Student: Which surface of the target, a Holliday junction resolvase from Caudoviricetes, does this nanobody cover?

Target: MFLICLDPSLNSYGYAIFDIRNKPKLLNYGHINNNHFETKDEGKKLIHLEMFLSTLRQNYFPHKVVKEEWVNQAGLSGYKLALVHGITNKVFAFSEVEELNNKSFKKDFTGNGSASKEDVENEVKKYSKRIWHKNKELNFLTDDASDSVGIGIHWLVQNEYLPKL

Starting nanobody: QVQLVESGGGLVQAGGSLRLSCAASGFPGRILLTYWYRQAPGKEREWVAAIILRSGETRYADSVKGRFTISRDNAKNTVYLQMNSLKPEDTAVYYCNVFWLDEERGLQWYWGQGTQVTVSA

Backbone model:
């Protein structure tokens, strides 16, 4: 079984993929960059996200999904984020999906509910030897996927696939 | 050495047909999703069609729906765009763009160089 870990965003959609059939193994991580579709047309951006997420669903099966919980936010960015969560839920409508609260995740994972991306990345790196089969430090130079990997590790610890470090 | 090569472009009269190919070679991993884009002079680049290579699931822009067909030959690592009932407004450089699994760097985008399609009135 795979674990698909998602950090939904309109422009930089974070993902991480674990193989959890045995000892947990991080297979892939990164972000889906939607900047190629620079347009006011949110419908086209959502079509592209749907295609990317459908690609992940089809290539990593059977799976469980863990994603950041939708939290109501005011203004245009809250509206756009709700659309992104809507598409995510549509694509994974027949999958087992678990949501994690962002502040609780950050507090439990890093000790700081307002943790920065760097704080999450540093915590993720503590797990590198346990989950990264190449015996190398995880590389986030070009990808803002540390939260997606962190969401996955947090879920794995909560579900006793990994010890808390 | 990763290569993504478009071919099949050219000059055609309105109402005619062309078949574009997007041939991939040297990829150390699987291509998962292929887009076709086009860019006409003085216009923004727009997507045309997409295909998920595992399932064959497709999507089309409204401007080409019913006239263009995207297809795949997974054995040859090639995606095709069959363009029928061509119109002068289809004149553009056509690019393929692939979403592929690099075993070292994870999921990556890669762009082709483009092929010119010119449709005369």
């Amino acid at each position: 079984m795979f674990l698909i870990c998602l950090d939904p965003s309109l422009n930089s959609y974070g993902y991480a993929i674990f193989d959890i059939r045995n000892k947990p193994k991080l297979l892939n991580y990164g972000h889906i960059n939607n900047n190629h579709f620079e347009t006011k047309d949110e419908g086209k951006k959502l079509i592209h996200l749907e295609m990317f997420l459908s690609t992940l669903r089809q290539n990593y099966f059977p799976h469980k999904v863990v994603k950041e919980e939708w939290v109501n936010q005011a203004g245009l960015s809250g509206y756009k984020l709700a659309l992104v969560h809507g598409i995510t839920n549509k694509v994974f409508a027949f999958s087992e999906v678990e949501e994690l609260n962002n502040k609780s995740f950050k507090k439990d994972f890093t000790g700081n509910g307002s943790a920065s991306k760097e704080d999450v990345e540093n915590e993720v790196k503590k797990y590198s030897k346990r989950i990264w089969h190449k015996n190398k430090e995880l590389n986030f130079l070009t990808d803002d996927a540390s939260d997606s990997v962190g969401i996955g590790i947090h879920w794995l610890v909560q579900n006793e696939y990994l010890p808390k470090l | 050495q990763v290569q993504l090569v478009e071919s099949g472009g050219g000059l055609v009269q309105a109402g005619g047909s062309l078949r574009l190919s997007c041939a991939a070679s040297g990829f150390p991993g699987r291509i998962l999703l292929t887009y076709w884009y086009r860019q006409a002079p003085g216009k923004e680049r727009e997507w045309v069609a997409a295909i998920i290579l595992r399932s064959g699931e497709t999507r089309y822009a409204d401007s080409v729906k019913g006239r263009f067909t995207i297809s795949r030959d997974n054995a040859k690592n090639t995606v095709y765009l069959q363009m029928n009932s061509l119109k002068p407004e289809d004149t553009a450089v056509y690019y393929c763009n692939v979403f592929w699994l690099d075993e070292e760097r994870g999921l990556q985008w890669y762009w082709g160089q483009g092929t010119q399609v010119t449709v005369s009135a």

Tutor: It covers the target's helix from His48 to Asn59, nearby strands around Tyr15, and loops bearing His36, Phe37 and Lys134. All structures and outcomes here are computed predictions, untested by experiment. Numbering is sequential along each chain, not an antibody scheme.

Student: In the binder's CDR2, Arg59 forms a salt bridge with target Glu50 and lies against Met51. Would changing arginine 59 to serine be preferred over the starting design?

Tutor: No, the starting design is predicted to bind better, and stays. Serine still touches Met51, but is short and uncharged, so the lost salt bridge may be the cost.

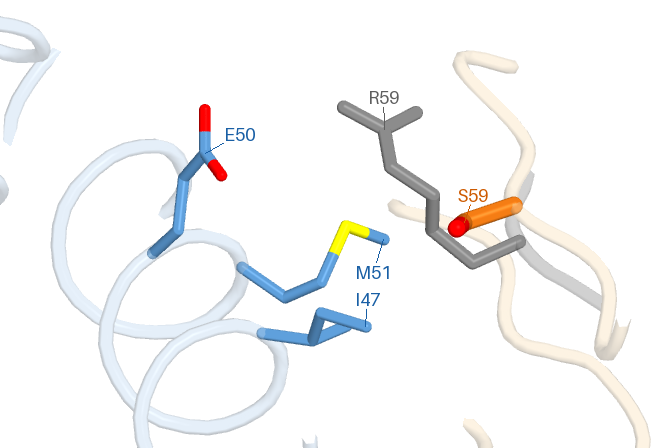
Arginine 59 to serine near target Ile47, Glu50 and Met51, with the old side chain gray, the new one orange and the target blue. Dashes in these pictures mark polar contacts in a single prediction; the description keeps to bonds found in a majority of the models.

Student: Next come arginine 54 to asparagine in CDR2 and leucine 101 to alanine in CDR3. Arg54 hydrogen-bonds to the backbone of target Gln58 and touches Asn59, while Leu101 grazes Asn28 and Tyr60. Does predicted binding go down?

Tutor: No, it stays about level, and neither change is kept. Asn54 only brushes the helix and Ala101 has no steady contact. New contacts elsewhere, including binder Tyr37 bonding to target His48, may offset the losses.

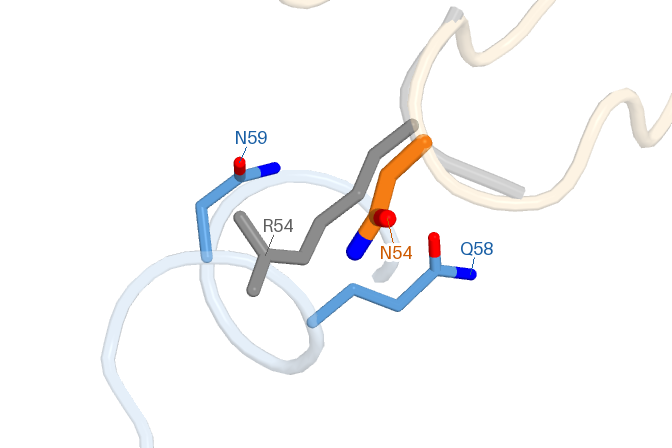
Arginine 54 to asparagine beside target Gln58 and Asn59.

Student: Phe99 in CDR3 has no steady target contact. Does modelled binding survive phenylalanine 99 to leucine?

Tutor: Yes, and it improves greatly, making this the best design so far. Leu99 settles against target Phe52, and binder Leu107 gains a backbone hydrogen bond to Asn28. The smaller, branched side chain probably fits this hydrophobic spot better than a rigid ring.

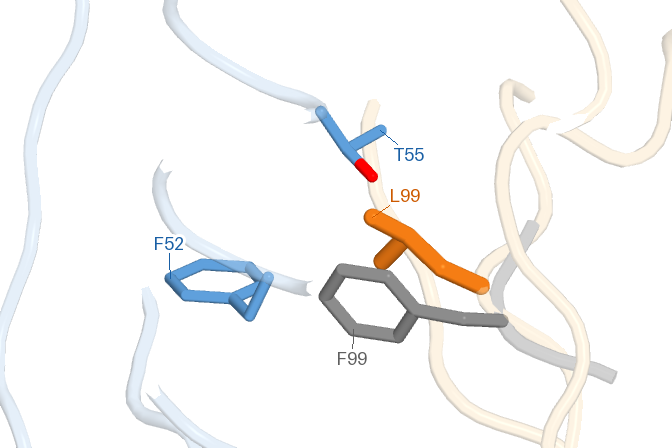
Phenylalanine 99 to leucine near target Phe52 and Thr55.

Student: Tyr35 in CDR1 hydrogen-bonds to the backbone of target His48 and rests on His48 and Met51. Would tyrosine 35 to serine be favored?

Tutor: No, the best design so far is predicted to bind far better. Serine makes no steady contact, and binder Leu33 loses Phe52 and Thr55. Serine keeps a hydroxyl, but apparently lacks the reach and packing surface needed here.

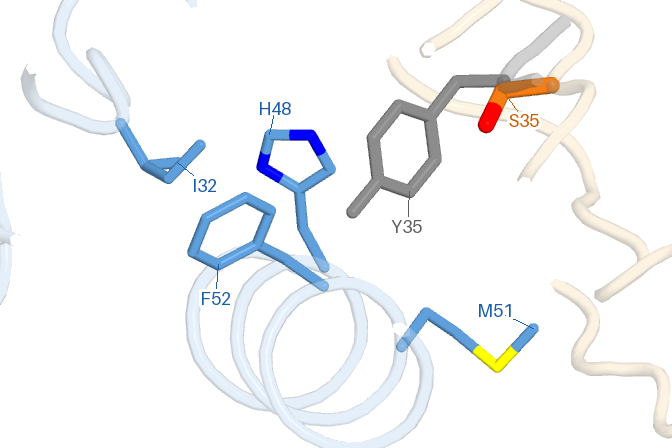
Tyrosine 35 to serine near target Ile32, His48, Met51 and Phe52.

Student: In CDR3, Leu101 skims target Asn28 and Tyr60, and Gly106 skims Leu27, Asn28 and Lys136. Is binding expected to fall with leucine 101 to aspartate and glycine 106 to proline?

Tutor: No, it rises in the prediction, and both changes carry forward. Asp101 forms a salt bridge with target Lys134, while Pro106 meets Tyr29 and His133. Charge pairing and a stiffer loop could each help, but their effects cannot be separated.

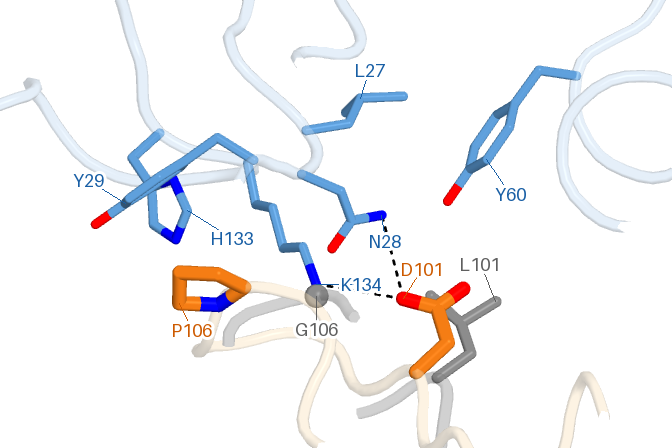
Glycine 106 to proline and leucine 101 to aspartate among target Leu27, Asn28, Tyr29, Tyr60, His133 and Lys134.

Student: In the same loop, Glu104 brushes target His133, Lys134 and Lys136, and Arg105 makes a backbone hydrogen bond to Lys134. Does predicted binding hold up after glutamate 104 to glycine and arginine 105 to proline?

Tutor: Yes, and it improves, so both join the best design so far. Gly104 makes only glancing contact. Pro105 nestles against target Asn28, Tyr29 and Trp132, while Pro106 gives up Tyr29. Proline rings suit aromatic surfaces and glycine permits tight turns, so the pair may seat the loop better.

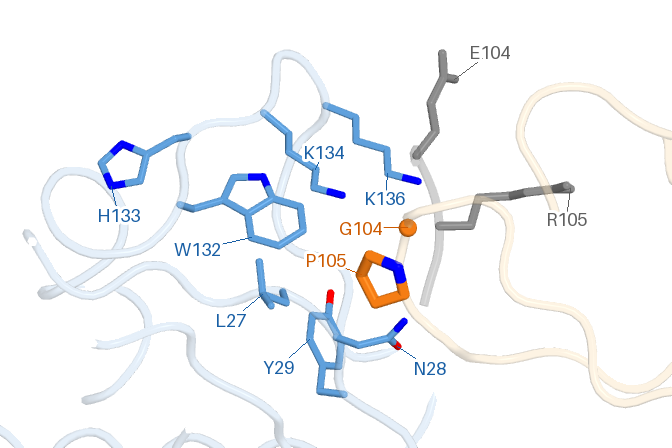
Arginine 105 to proline and glutamate 104 to glycine among target Leu27, Asn28, Tyr29, Trp132, His133, Lys134 and Lys136.

Student: Leu32 in CDR1 touches target Thr55. Leu107 in CDR3 lies against Tyr15, Asn28 and Phe52, with backbone hydrogen bonds to the first two. Would leucine 32 to phenylalanine with leucine 107 to tyrosine be preferred?

Tutor: No, the best design so far keeps the stronger predicted binding. Phe32 adds Asn59, and Tyr107 reaches Leu56 and hydrogen-bonds to Tyr60. However, the backbone bond to Asn28 disappears, and binder Trp109 leaves Phe52. The added bulk may displace useful contacts, though either change could be responsible.

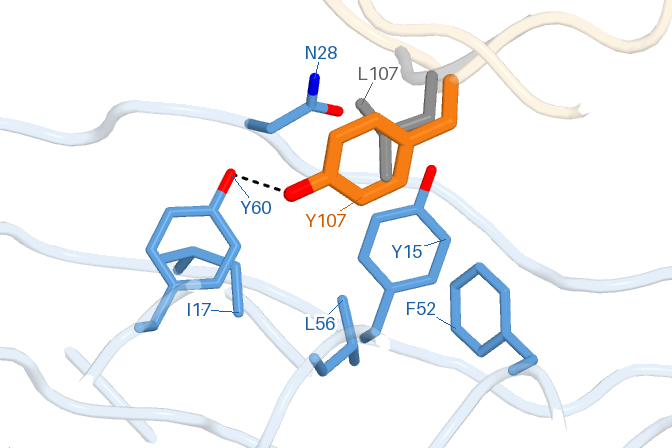
Leucine 107 to tyrosine among target Tyr15, Ile17, Asn28, Phe52, Leu56 and Tyr60.

Student: Gly104 grazes target Asn28 and Lys134, and Pro105 sits on Asn28, Tyr29 and Trp132. Do glycine 104 to leucine and proline 105 to valine lower modelled binding?

Tutor: Yes, it drops, and both are set aside. Leu104 only brushes Lys134, and Val105 touches Lys136 in place of the aromatic patch. The glycine and proline together probably support a turn that these replacements favor less.

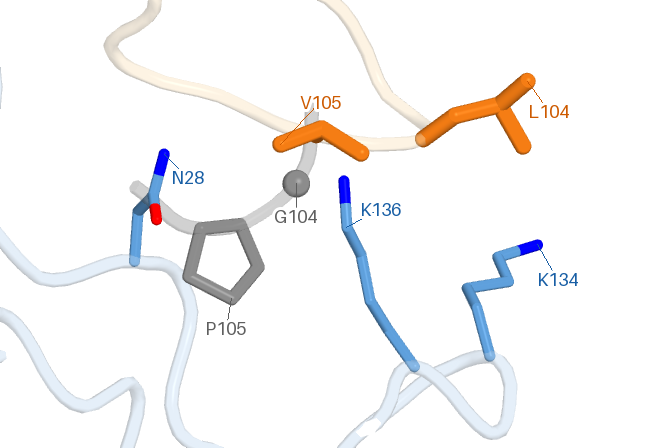
Proline 105 to valine and glycine 104 to leucine near target Asn28, Lys134 and Lys136, with the old binder laid onto the new pose.

Student: Leu33 in CDR1 rests on target Met51, and Pro105 on that same aromatic patch. Does predicted binding survive leucine 33 to lysine with proline 105 to tryptophan?

Tutor: No, it weakens greatly, so neither is kept. The variant has no reliable placement on the target, leaving no contacts to interpret. A charge beside methionine or a bulky ring in the turn might each be disruptive.

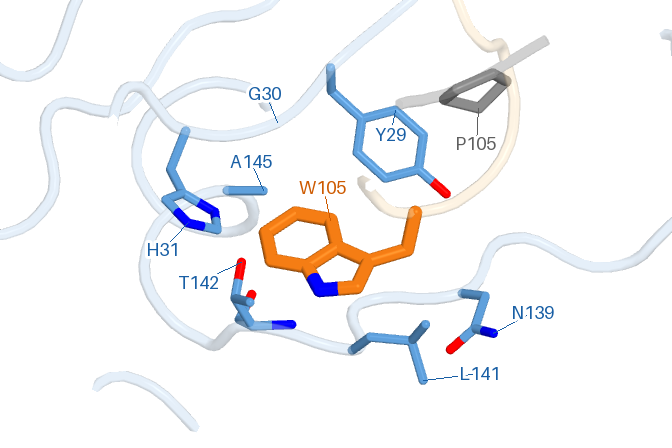
Proline 105 to tryptophan, laid onto the earlier design's pose, near target Tyr29, Gly30, His31, Asn139, Leu141, Thr142 and Ala145.

Student: Ile52 in CDR2 contacts target Met51, Ser54, Thr55 and Gln58, while Asp101 now only skims Asn28 and Tyr60. Would isoleucine 52 to valine with aspartate 101 to phenylalanine be favored?

Tutor: No, the best design so far is computed to bind far better. Val52 retains only Met51, Phe101 hardly reaches Tyr60, and binder Glu57 loses its hydrogen bond to Gln58. A looser hold on the helix could matter, as could replacing a charge with a largely unpacked ring.

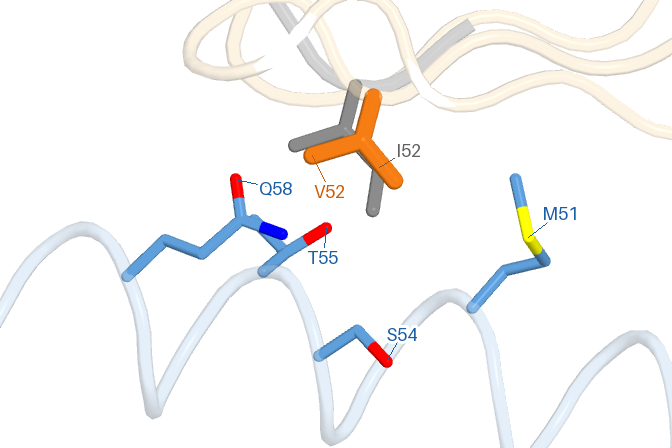
Isoleucine 52 to valine beside target Met51, Ser54, Thr55 and Gln58.

Student: With Ile52 spanning those same helix residues, does isoleucine 52 to threonine alone reduce predicted binding?

Tutor: No, it stays about level, and isoleucine remains. Thr52 hydrogen-bonds to target Gln58, and binder Glu57 gains a salt bridge with Arg57. Polar contacts seem to compensate for lost packing. Since threonine is about valine's size, a smaller residue here need not explain the previous drop.

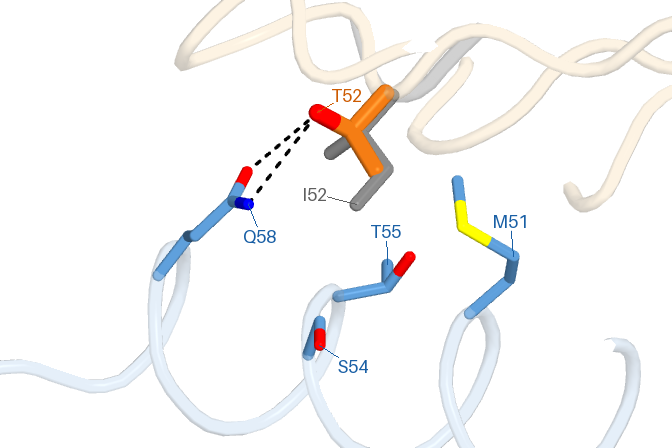
Isoleucine 52 to threonine beside target Met51, Ser54, Thr55 and Gln58.

Student: Trp109 in CDR3 lies against target His36, His48 and Phe52. Does modelled binding come through tryptophan 109 to threonine intact?

Tutor: No, it weakens, so tryptophan stays. Threonine has no steady contact, binder Tyr35 loses His36 and Phe37, and framework Trp47 loses Phe37. The broad ring probably both covers this aromatic surface and supports neighboring contacts.

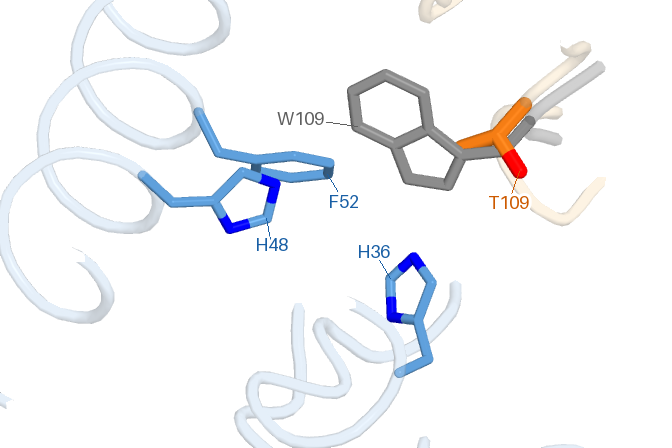
Tryptophan 109 to threonine near target His36, His48 and Phe52.

Student: Tyr35 now touches target His36, Phe37, His48 and Met51, hydrogen-bonding to His48, and Ile52 still spans Met51 to Gln58. Would tyrosine 35 to tryptophan with isoleucine 52 to serine be preferred?

Tutor: No, predicted binding is far better in the best design so far. Trp35 meets Ile47, His48 and Met51, but loses the hydrogen bond and the loop residues. Ser52 keeps just a hydrogen bond to Gln58, and binder Trp109 loses His36 and Phe52. Tryptophan may fit poorly, although serine's lost packing could also contribute.

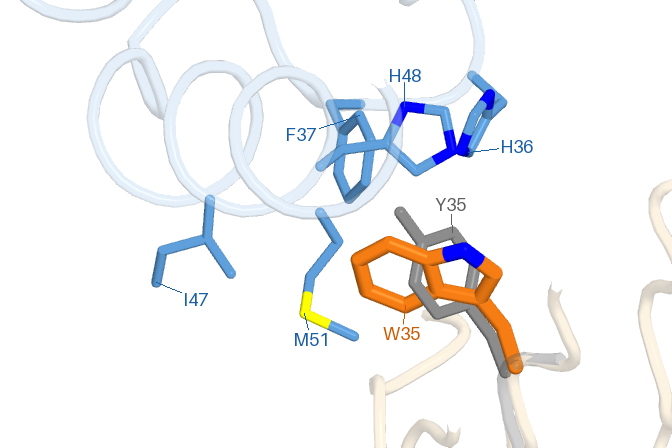
Tyrosine 35 to tryptophan among target His36, Phe37, Ile47, His48 and Met51.

Student: Binder Leu33 and Arg59 both touch target Met51, and Arg59 pairs with Glu50. Is binding predicted to decline with leucine 33 to histidine and arginine 59 to histidine?

Tutor: Yes, steeply, and neither carries forward. No dependable pose emerges, so contacts cannot explain it. Histidine is more polar than leucine and, being mostly neutral, is a poor substitute for arginine in a salt bridge. Either might matter.

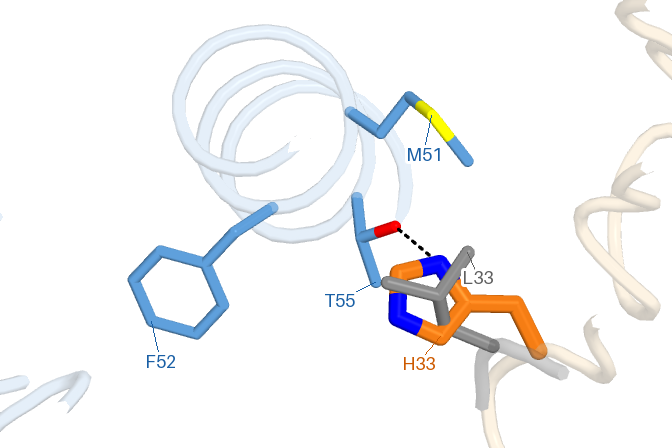
Leucine 33 to histidine near target Met51, Phe52 and Thr55.

Student: Leu107 touches target Tyr15, Asn28 and Phe52, with its backbone bonded to Tyr15 and Asn28. Does predicted binding survive leucine 107 to phenylalanine?

Tutor: Yes, about unchanged, so leucine remains. Phe107 keeps the backbone bonds and trades Phe52 for Ile17, Leu56 and Tyr60. A ring apparently fits, suggesting that the earlier tyrosine variant suffered from its hydroxyl or from the accompanying Phe32.

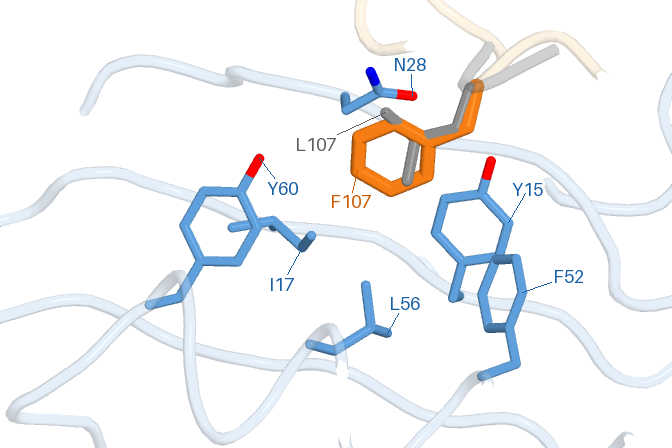
Leucine 107 to phenylalanine among target Tyr15, Ile17, Asn28, Phe52, Leu56 and Tyr60.

Student: Which design is best overall?

Tutor: The one with phenylalanine 99 to leucine, leucine 101 to aspartate, glutamate 104 to glycine, arginine 105 to proline and glycine 106 to proline, all in CDR3. It is predicted to bind far better than the start, with a confidently modelled interface.

Final nanobody: QVQLVESGGGLVQAGGSLRLSCAASGFPGRILLTYWYRQAPGKEREWVAAIILRSGETRYADSVKGRFTISRDNAKNTVYLQMNSLKPEDTAVYYCNVLWDDEGPPLQWYWGQGTQVTVSA

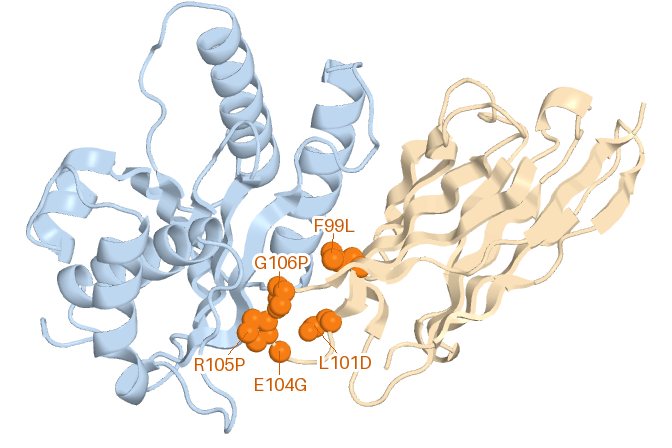
The final complex, with the target pale blue, the binder pale orange and side chains that differ from the start as orange spheres.

Student: What does this target want from a binder?

Tutor: The predictions favor hydrophobic packing around target Met51 and Phe52, from binder Leu33 and Leu99, with Tyr35 and Trp109 covering His36 and His48. At the helix's polar edges, they favor Arg59 opposite Glu50, and isoleucine or threonine at binder position 52 beside Gln58.

In CDR3, they favor Gly104 and Pro105 by target Tyr29 and Trp132, alongside Asp101 and Pro106, though these gains came in pairs. Binder position 107 accepts leucine or phenylalanine, both keeping backbone bonds to target Tyr15 and Asn28.

They argue against small polar replacements for binder Tyr35, Arg59 or Trp109, and against phenylalanine at 99. Less certainly, because other changes came along, they disfavor polar residues at 33, tryptophan at 35, phenylalanine at 101 and bulkier residues in the glycine-proline turn.